Side-chain swaps in a nanobody against a CarD family regulator

The binder, a 118-residue nanobody, covers a patch of beta strands and neighbouring loops on a CarD family transcriptional regulator from a Myxococcales bacterium. Aliphatic side chains mix with polar and charged ones here, and a helix lies at the edge.

Target sequence: MERFSVGDLAVYQDQGVGQITDVGRLELAGASLEVYTVVMQHSGAIVRVPTHKAAAVGLRGLTPRTQVGSVFEILRSKAEKPREKTWNRRYRVYTERLRTGELGEIAKVLRDLEQLRRDKDELSYGERQMLEQARGLVVQEVAKVTGRDESEVADEVAALCRTQVAA

Starting nanobody: QVQLQESGGGLVQPGGSLRLSCIASGRTSDIIFMGWFRQVPGKERTFVSGIVSVNGDTYYVNSVKGRFTISRDRAKNTVYLQMNSLKPEDTAVYYCAANLRGDLDYYWGQGTQVTVSS

In silico complex, binder last:
Amino acid sequence: MERFSVGDLAVYQDQGVGQITDVGRLELAGASLEVYTVVMQHSGAIVRVPTHKAAAVGLRGLTPRTQVGSVFEILRSKAEKPREKTWNRRYRVYTERLRTGELGEIAKVLRDLEQLRRDKDELSYGERQMLEQARGLVVQEVAKVTGRDESEVADEVAALCRTQVAA
Amino acid sequence: QVQLQESGGGLVQPGGSLRLSCIASGRTSDIIFMGWFRQVPGKERTFVSGIVSVNGDTYYVNSVKGRFTISRDRAKNTVYLQMNSLKPEDTAVYYCAANLRGDLDYYWGQGTQVTVSS
Repeated sequence: MERFSVGDLAVYQDQGVGQITDVGRLELAGASLEVYTVVMQHSGAIVRVPTHKAAAVGLRGLTPRTQVGSVFEILRSKAEKPREKTWNRRYRVYTERLRTGELGEIAKVLRDLEQLRRDKDELSYGERQMLEQARGLVVQEVAKVTGRDESEVADEVAALCRTQVAA
Repeated sequence: QVQLQESGGGLVQPGGSLRLSCIASGRTSDIIFMGWFRQVPGKERTFVSGIVSVNGDTYYVNSVKGRFTISRDRAKNTVYLQMNSLKPEDTAVYYCAANLRGDLDYYWGQGTQVTVSS
């Protein structure tokens, strides 16, 4: 079980990167339990997560820097045909991957939606929102892991998605 | 139980600069995160910048990176926001915010108006 310390970076569900600002006991409903307090980097939102349930509620460490290359290879790889017949079912699958998946799973969502954009004249509102969310999550985490500016990473991610294989 | 007092807002031309200050009093030793949010009429209060008490790490929303700088004076329990290269889009009421150990929500100041117009 991964244990965080104050100062550590973490990813929370589909909200992106935050920092552990406190590890301490909190009194809730007559019970005392140890929680992480996390401040989300882009929103300033405060999230409190019981330390013993952290992984279960979607709090994870950053992807190791050594694994960024494999995430980029996913972005270059051939998009997978959707198994779900309708957008509503695909939307649920994508949403779950963004909330609970490691960076590679999020990258697969981005890859597949970029291919969908190339296959269609124009994405629907829902498709566009999902694409932008997935892109933002990948860019934010990679930038933080590699110490690079988000705009540089965004450009690189876009380039990788453009060079993915013609099916 | 922390009180936050902002100052430094005002009217400035595009491209200009302002420096906001926020002085904290009360349970200041319990502050774990402190920073700034802003609000445009009719919209939600949105994050601008913050600083983590334990290690001094700073955070910025992307639209202000490179233009705004947050800093602190620990001895005075004061946080500053230096705002350079101001744009009309930065016009808002700026609120100081602090999160304290053991408390679920932010404490807020009363806000200071920043107006960027010709």

Numbering is sequential along each chain, without an antibody scheme. Every structure and effect below comes from prediction, and nothing has been measured at the bench.

In the starting model, the binder's CDR1 rests Phe33 on target Val39. From CDR2, Val52 and Val54 lie against target Thr21 and Val6, while Asp57 and Tyr59 hydrogen bond to target Gln19. CDR3 reaches target Asp22, Gly44, Ile46 and Arg48. In the framework, Phe47 covers target Ser43 and Gly44, and Asn62 bonds to Glu150 on the target's helix. Each variant is built on the working design, the best so far, and compared with it.

The first variant combines N55S, N99K and Y106L, and predicted binding is much weaker. In CDR3, Asn99 and Tyr106 both lean on target Ile46, and they hydrogen bond to target Arg48 and the Gly44 backbone, respectively. Asn55 in CDR2 only grazes the target. Lysine could repel Arg48 and leucine has no hydroxyl, but the variant has no reliable pose in which to check either idea.

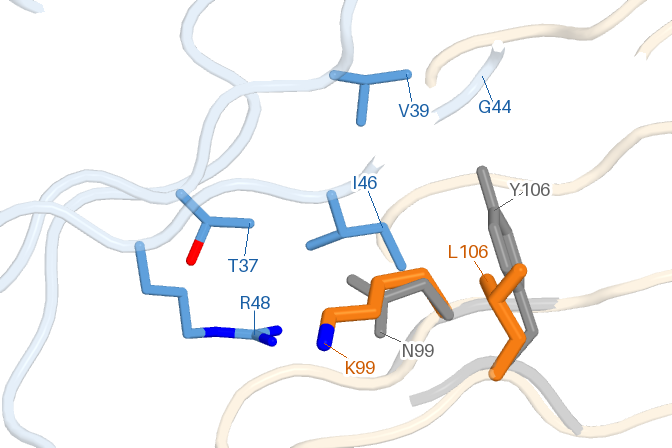
N99K and Y106L, overlaid on the earlier pose near target Gly44, Ile46 and Arg48, with old side chains gray, new ones orange and target residues blue. Here and below, any dashes link polar atoms that lie close in one sampled model; the description keeps to bonds found in a majority of the models.

V54I, G102V and D103N together are predicted to destabilize the complex. They enlarge the CDR2 residue on target Val6, replace a flexible CDR3 glycine, and neutralize Asp103, whose backbone hydrogen bond is with target Arg48. The new binding geometry is uncertain, and no single swap can be blamed.

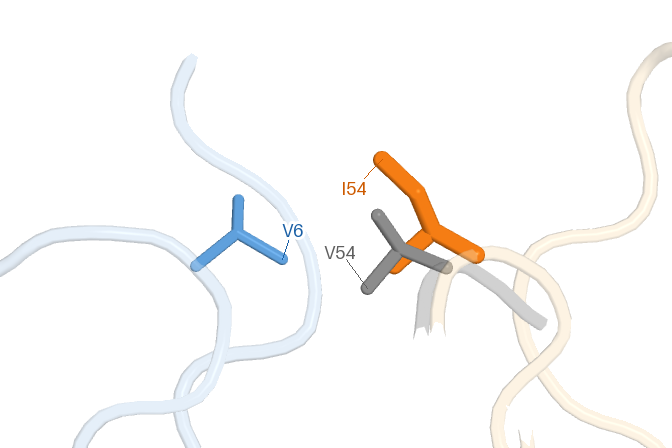
V54I beside target Val6.

N99Y alone is expected to reduce affinity. The compact asparagine fits against target Ile46 while bonding to Arg48. A tyrosine may be too long for that space, although the model cannot place this variant with confidence.

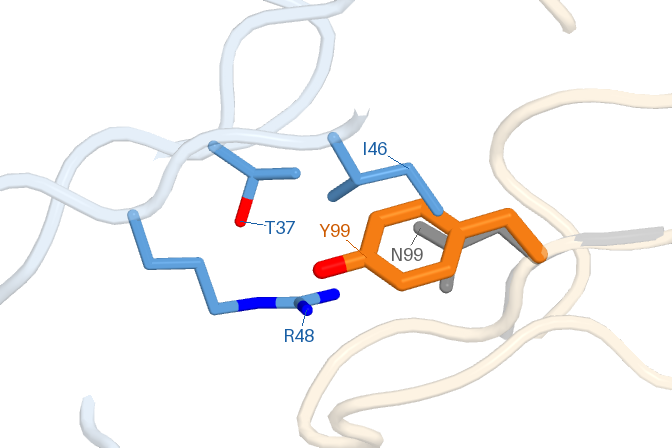
N99Y, overlaid on the earlier pose near target Thr37, Ile46 and Arg48.

With V52T, Y59P and N99T, predicted binding falls sharply. Threonine makes the CDR2 contact with target Thr21 more polar, proline removes the ring lying on target Gln19 and Gln41, and position 99 loses its amide. Proline may also distort the binder's strand. No dependable pose emerges to separate these possibilities.

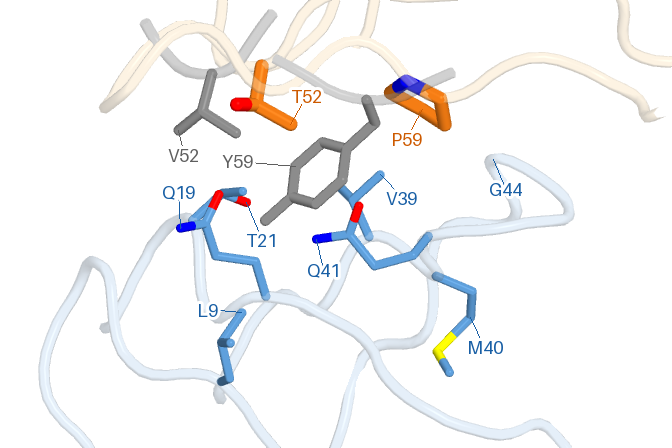
Y59P and V52T near target Gln19, Thr21, Val39 and Gln41.

R101Y, G102S and D105E, all in CDR3, are predicted to destabilize the complex greatly. Gly102 and Asp105 have little contact with the target, whereas Arg101 forms a salt bridge with target Asp22. Losing that charge pair is a plausible cause, but the swaps come together and the resulting pose is unreliable.

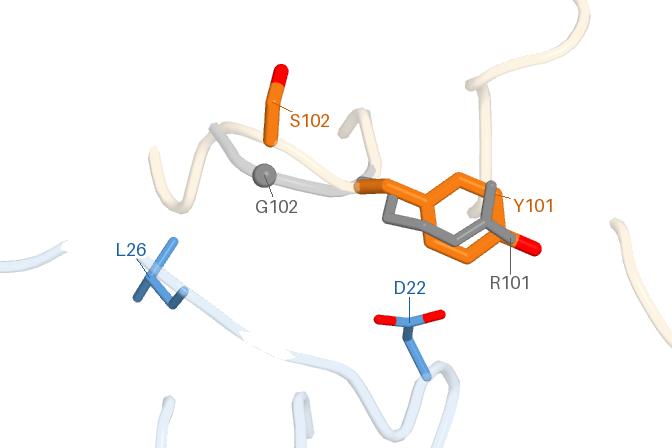
R101Y and G102S, overlaid on the earlier pose near target Asp22 and Leu26.

Y106N is expected to reduce affinity a great deal. Tyrosine lays its ring on target Ile46 and hydrogen bonds to the Gly44 backbone. Asparagine can also donate a hydrogen bond, but is probably too short and polar to do both jobs, and the model finds no convincing placement.

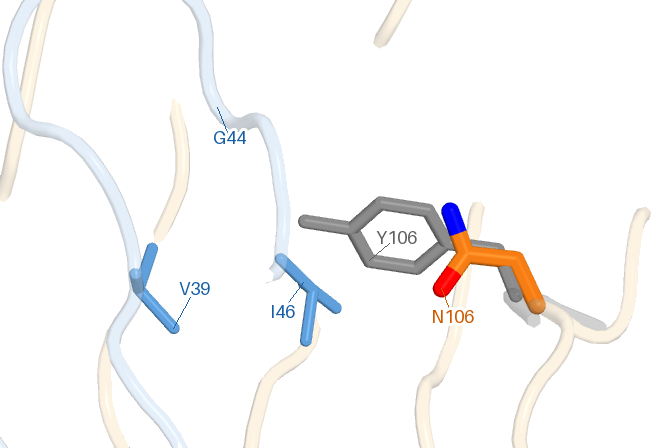
Y106N near target Val39, Gly44 and Ile46.

Predicted binding is far weaker for L100Y, L104A and Y106L combined. Leu100 only brushes target Arg48, while Leu104 lies against it and joins it through a backbone hydrogen bond. Alanine could keep that bond but would offer less surface, and Tyr106 is again replaced. Without a trustworthy pose, each swap's share is unknown.

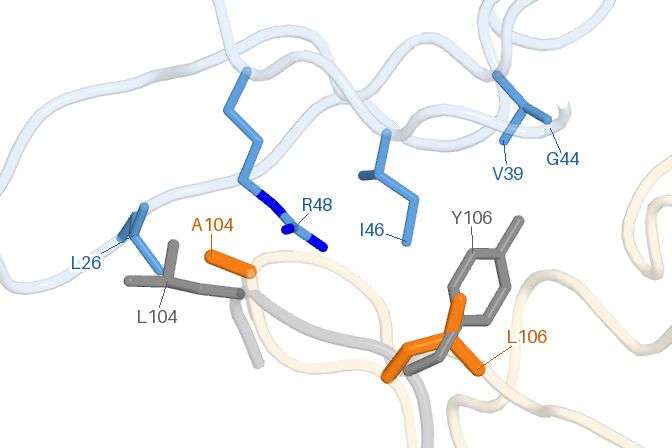
Y106L and L104A, overlaid on the earlier pose near target Gly44, Ile46 and Arg48.

I32L, in CDR1, is predicted to stabilize the complex greatly. Isoleucine only skims target Thr21, Asp22 and Thr37, whereas leucine settles against Asp22 and Thr37. The two are the same size, but leucine branches farther from the backbone, which seems to put its methyl groups within reach of the target's strands. The gain comes even though binder Asn62 loses its hydrogen bond to target Glu150. This variant becomes the working design.

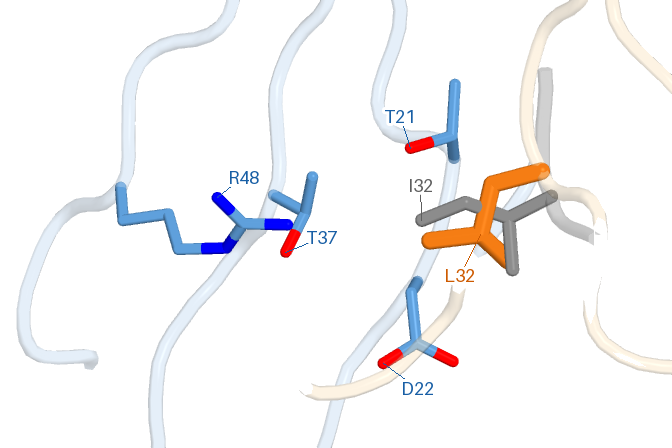
I32L near target Thr21, Asp22, Thr37 and Arg48.

On this background, Y106F makes predicted binding much weaker. The ring still rests on target Ile46, but the hydrogen bond to the Gly44 backbone is gone. Because the swap removes only the hydroxyl, it points to that bond as an important anchor for CDR3.

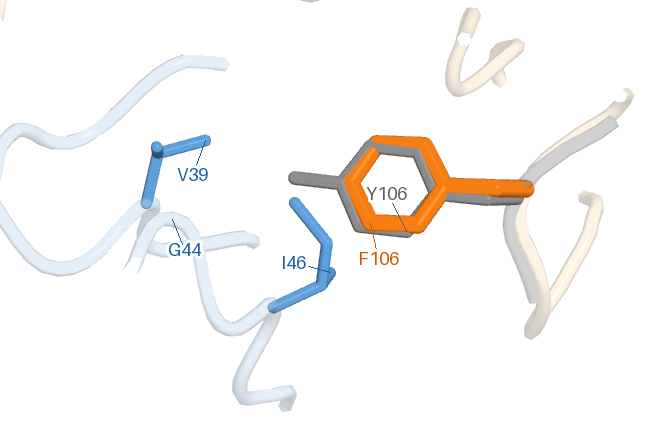
Y106F near target Val39, Gly44 and Ile46.

A large loss of affinity is expected from Y106D. Aspartate has no ring to cover target Ile46 and, when charged, cannot donate a hydrogen bond to the Gly44 backbone. The pose is uncertain, but losing both of tyrosine's roles would account for the result.

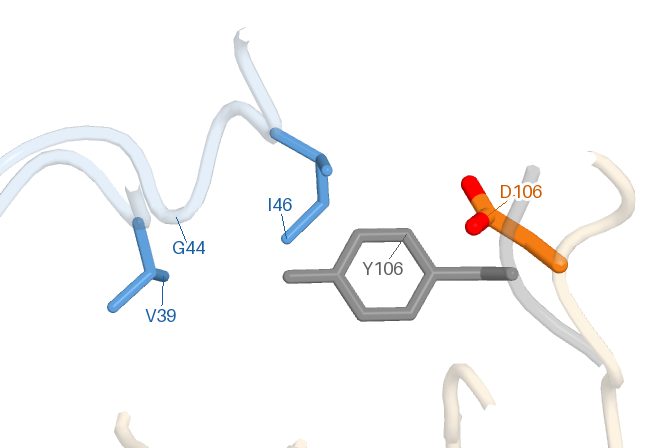
Y106D, overlaid on the earlier pose near target Val39, Gly44 and Ile46.

D57V is predicted to destabilize the complex severely. The CDR2 aspartate hydrogen bonds to target Gln19, while valine makes only glancing contact with it. The glutamine's amide apparently needs a polar partner here, which a small hydrocarbon side chain cannot supply.

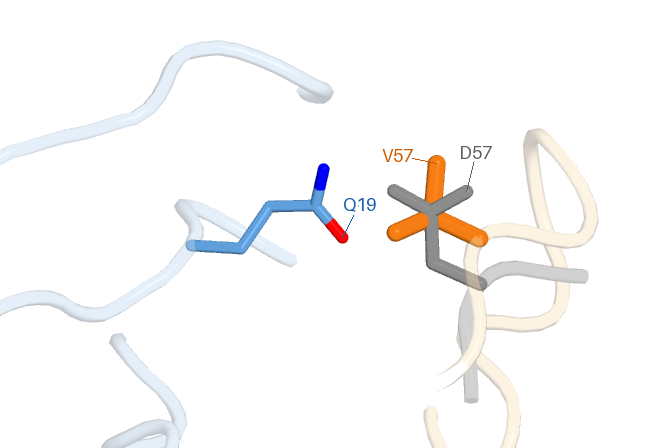
D57V beside target Gln19.

For L32Y, predicted binding drops steeply. Leucine's fit against target Asp22 and Thr37 gives way to a pose the model cannot settle. A long, rigid ring may simply crowd this spot.

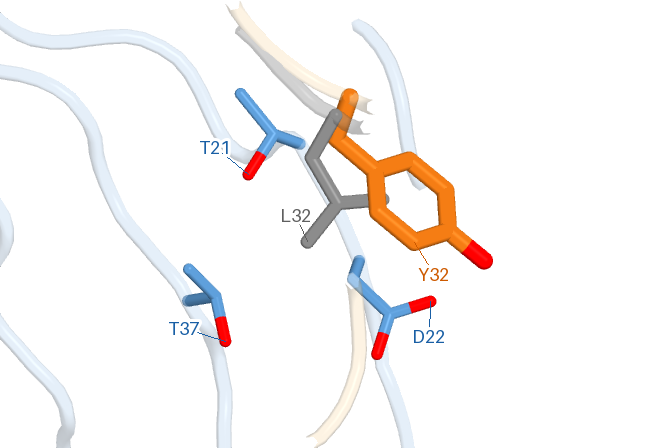
L32Y, overlaid on the earlier pose near target Thr21, Asp22 and Thr37.

Y59E leaves predicted binding essentially unchanged. In the working design, this CDR2 tyrosine hydrogen bonds to target Gln19 and lies on Val39 and Gln41. Glutamate gives up Gln19 and Val39 but stays against Gln41 and hydrogen bonds to it. The new bond may offset the losses, suggesting that a ring is optional here. With no gain, Tyr59 stays.

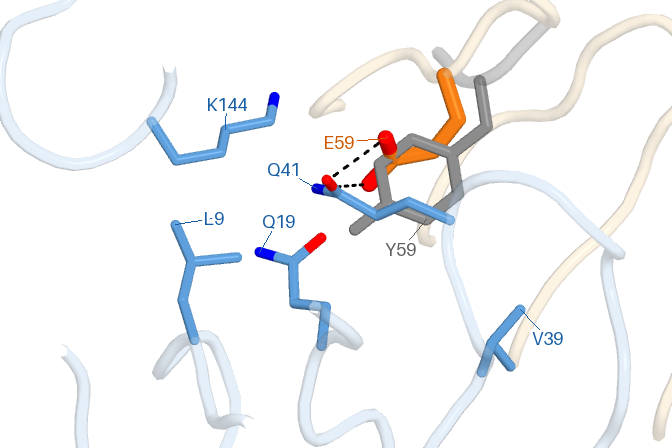
Y59E near target Gln19, Val39, Gln41 and Lys144.

G102P is expected to reduce affinity drastically. The glycine hardly meets target Leu26, so direct contacts do not explain this, and the variant has no reliable pose. Proline restricts the backbone and may bend CDR3 out of the shape that presents its neighbours to target Asp22 and Arg48.

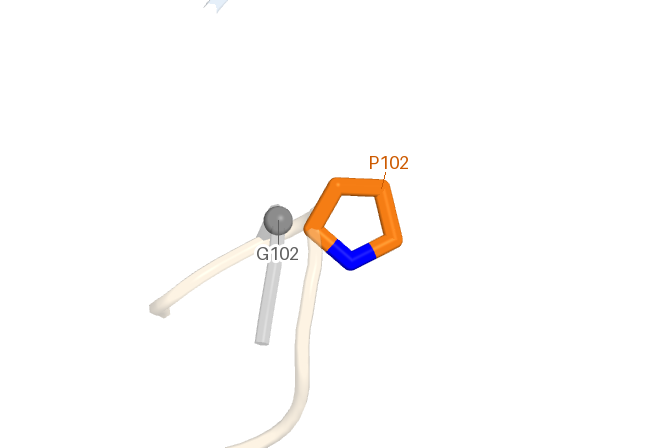
G102P, with no target residue close enough to be drawn.

L32D is predicted to destabilize the complex heavily. It replaces the hydrocarbon resting on target Asp22 and Thr37 with a carboxylate. Repulsion from Asp22 and the loss of nonpolar packing are likely reasons, though the model offers no firm pose to support them.

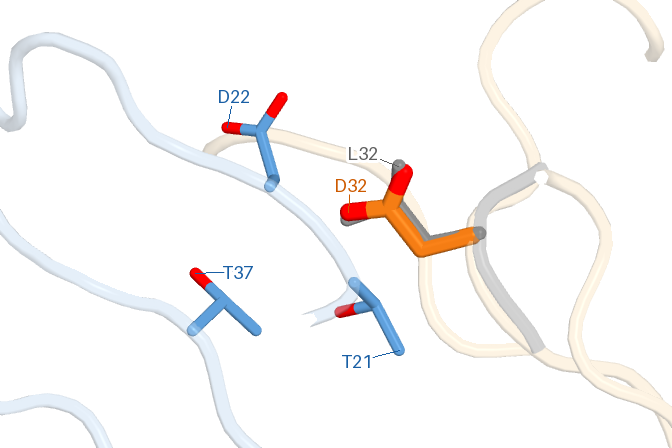
L32D, overlaid on the earlier pose near target Thr21, Asp22 and Thr37.

F33H is expected to enhance affinity. In CDR1, phenylalanine rests on target Val39, and histidine keeps that contact while also reaching Ile46. The smaller ring may let the binder sit more snugly across these two strands. Binder Tyr59 loses its hydrogen bond to target Gln19, consistent with that bond being dispensable in Y59E. His33 joins Leu32 in the working design.

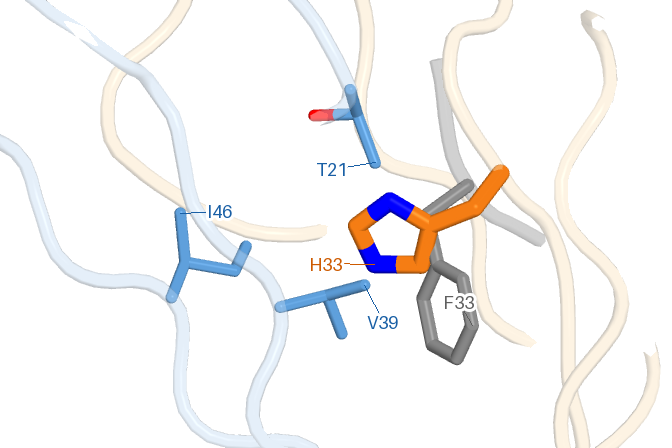
F33H near target Thr21, Val39 and Ile46.

With V52I, N99H and D103E, predicted binding is stronger. Val52 lies on target Gln19 and Thr21, and isoleucine keeps only the Gln19 contact. Asn99 by now touches target Ile46 without bonding to Arg48, while histidine does both. Glu103 retains the charge of Asp103 and the backbone hydrogen bond with Arg48. The restored bond at position 99 could explain the gain, but none of these swaps is tested alone. All three carry forward into the working design.

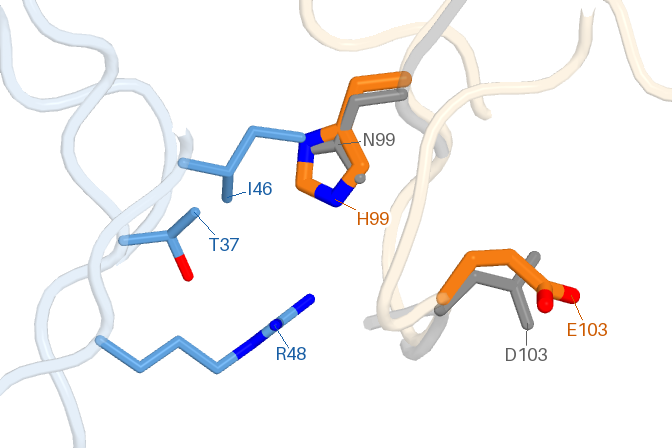
N99H and D103E near target Thr37, Ile46 and Arg48.

Y106F, repeated on the updated working design, is predicted to destabilize the complex. Phenylalanine stays on target Ile46 but loses both the hydrogen bond and the packing that tyrosine has with Gly44. The penalty is milder than before, yet the hydroxyl appears to matter on both backgrounds, and Tyr106 remains.

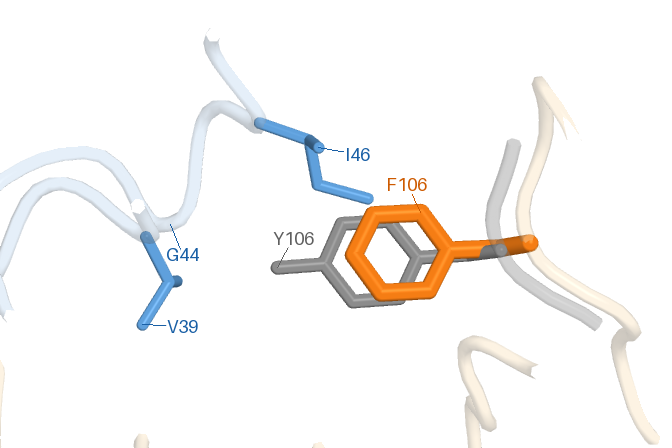
Y106F near target Val39, Gly44 and Ile46.

The best design overall carries I32L, F33H, V52I, N99H and D103E. Its predicted binding is far stronger than that of the starting nanobody, and its interface is modelled with confidence. Leu32 now lies on target Thr21 and Asp22. In the framework, Asn62 again hydrogen bonds to target Glu150, and Lys65 forms a salt bridge with it.

Final nanobody: QVQLQESGGGLVQPGGSLRLSCIASGRTSDILHMGWFRQVPGKERTFVSGIISVNGDTYYVNSVKGRFTISRDRAKNTVYLQMNSLKPEDTAVYYCAAHLRGELDYYWGQGTQVTVSS

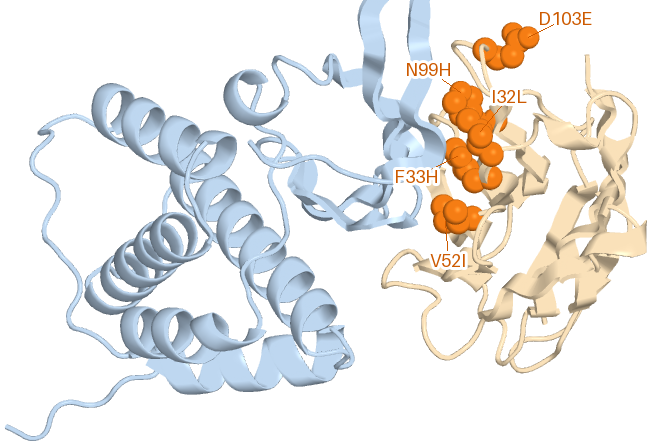
The whole final complex, with the target pale blue, the binder pale orange and side chains that differ from the start as orange spheres.

For this target, the predictions favor close-fitting side chains over the strands, held by well-placed hydrogen bonds. Binder position 32 does best with leucine against target Asp22 and the nearby threonines, and position 33 with histidine across target Val39 and Ile46. Position 106 calls for tyrosine, with its ring on target Ile46 and its hydroxyl at the Gly44 backbone. Position 57 favors a hydrogen-bonding partner for target Gln19, such as aspartate, while position 59 accepts either tyrosine or glutamate beside target Gln41.

With less certainty, since the evidence comes from combined swaps, the predictions also favor an aliphatic residue at 52, arginine at 101 opposite target Asp22, and histidine at 99 with an acidic residue at 103 near target Arg48. They disfavor tyrosine or aspartate at 32, valine at 57, tyrosine at 99, proline in place of Gly102, and every tested replacement of Tyr106, even one that removes only its hydroxyl.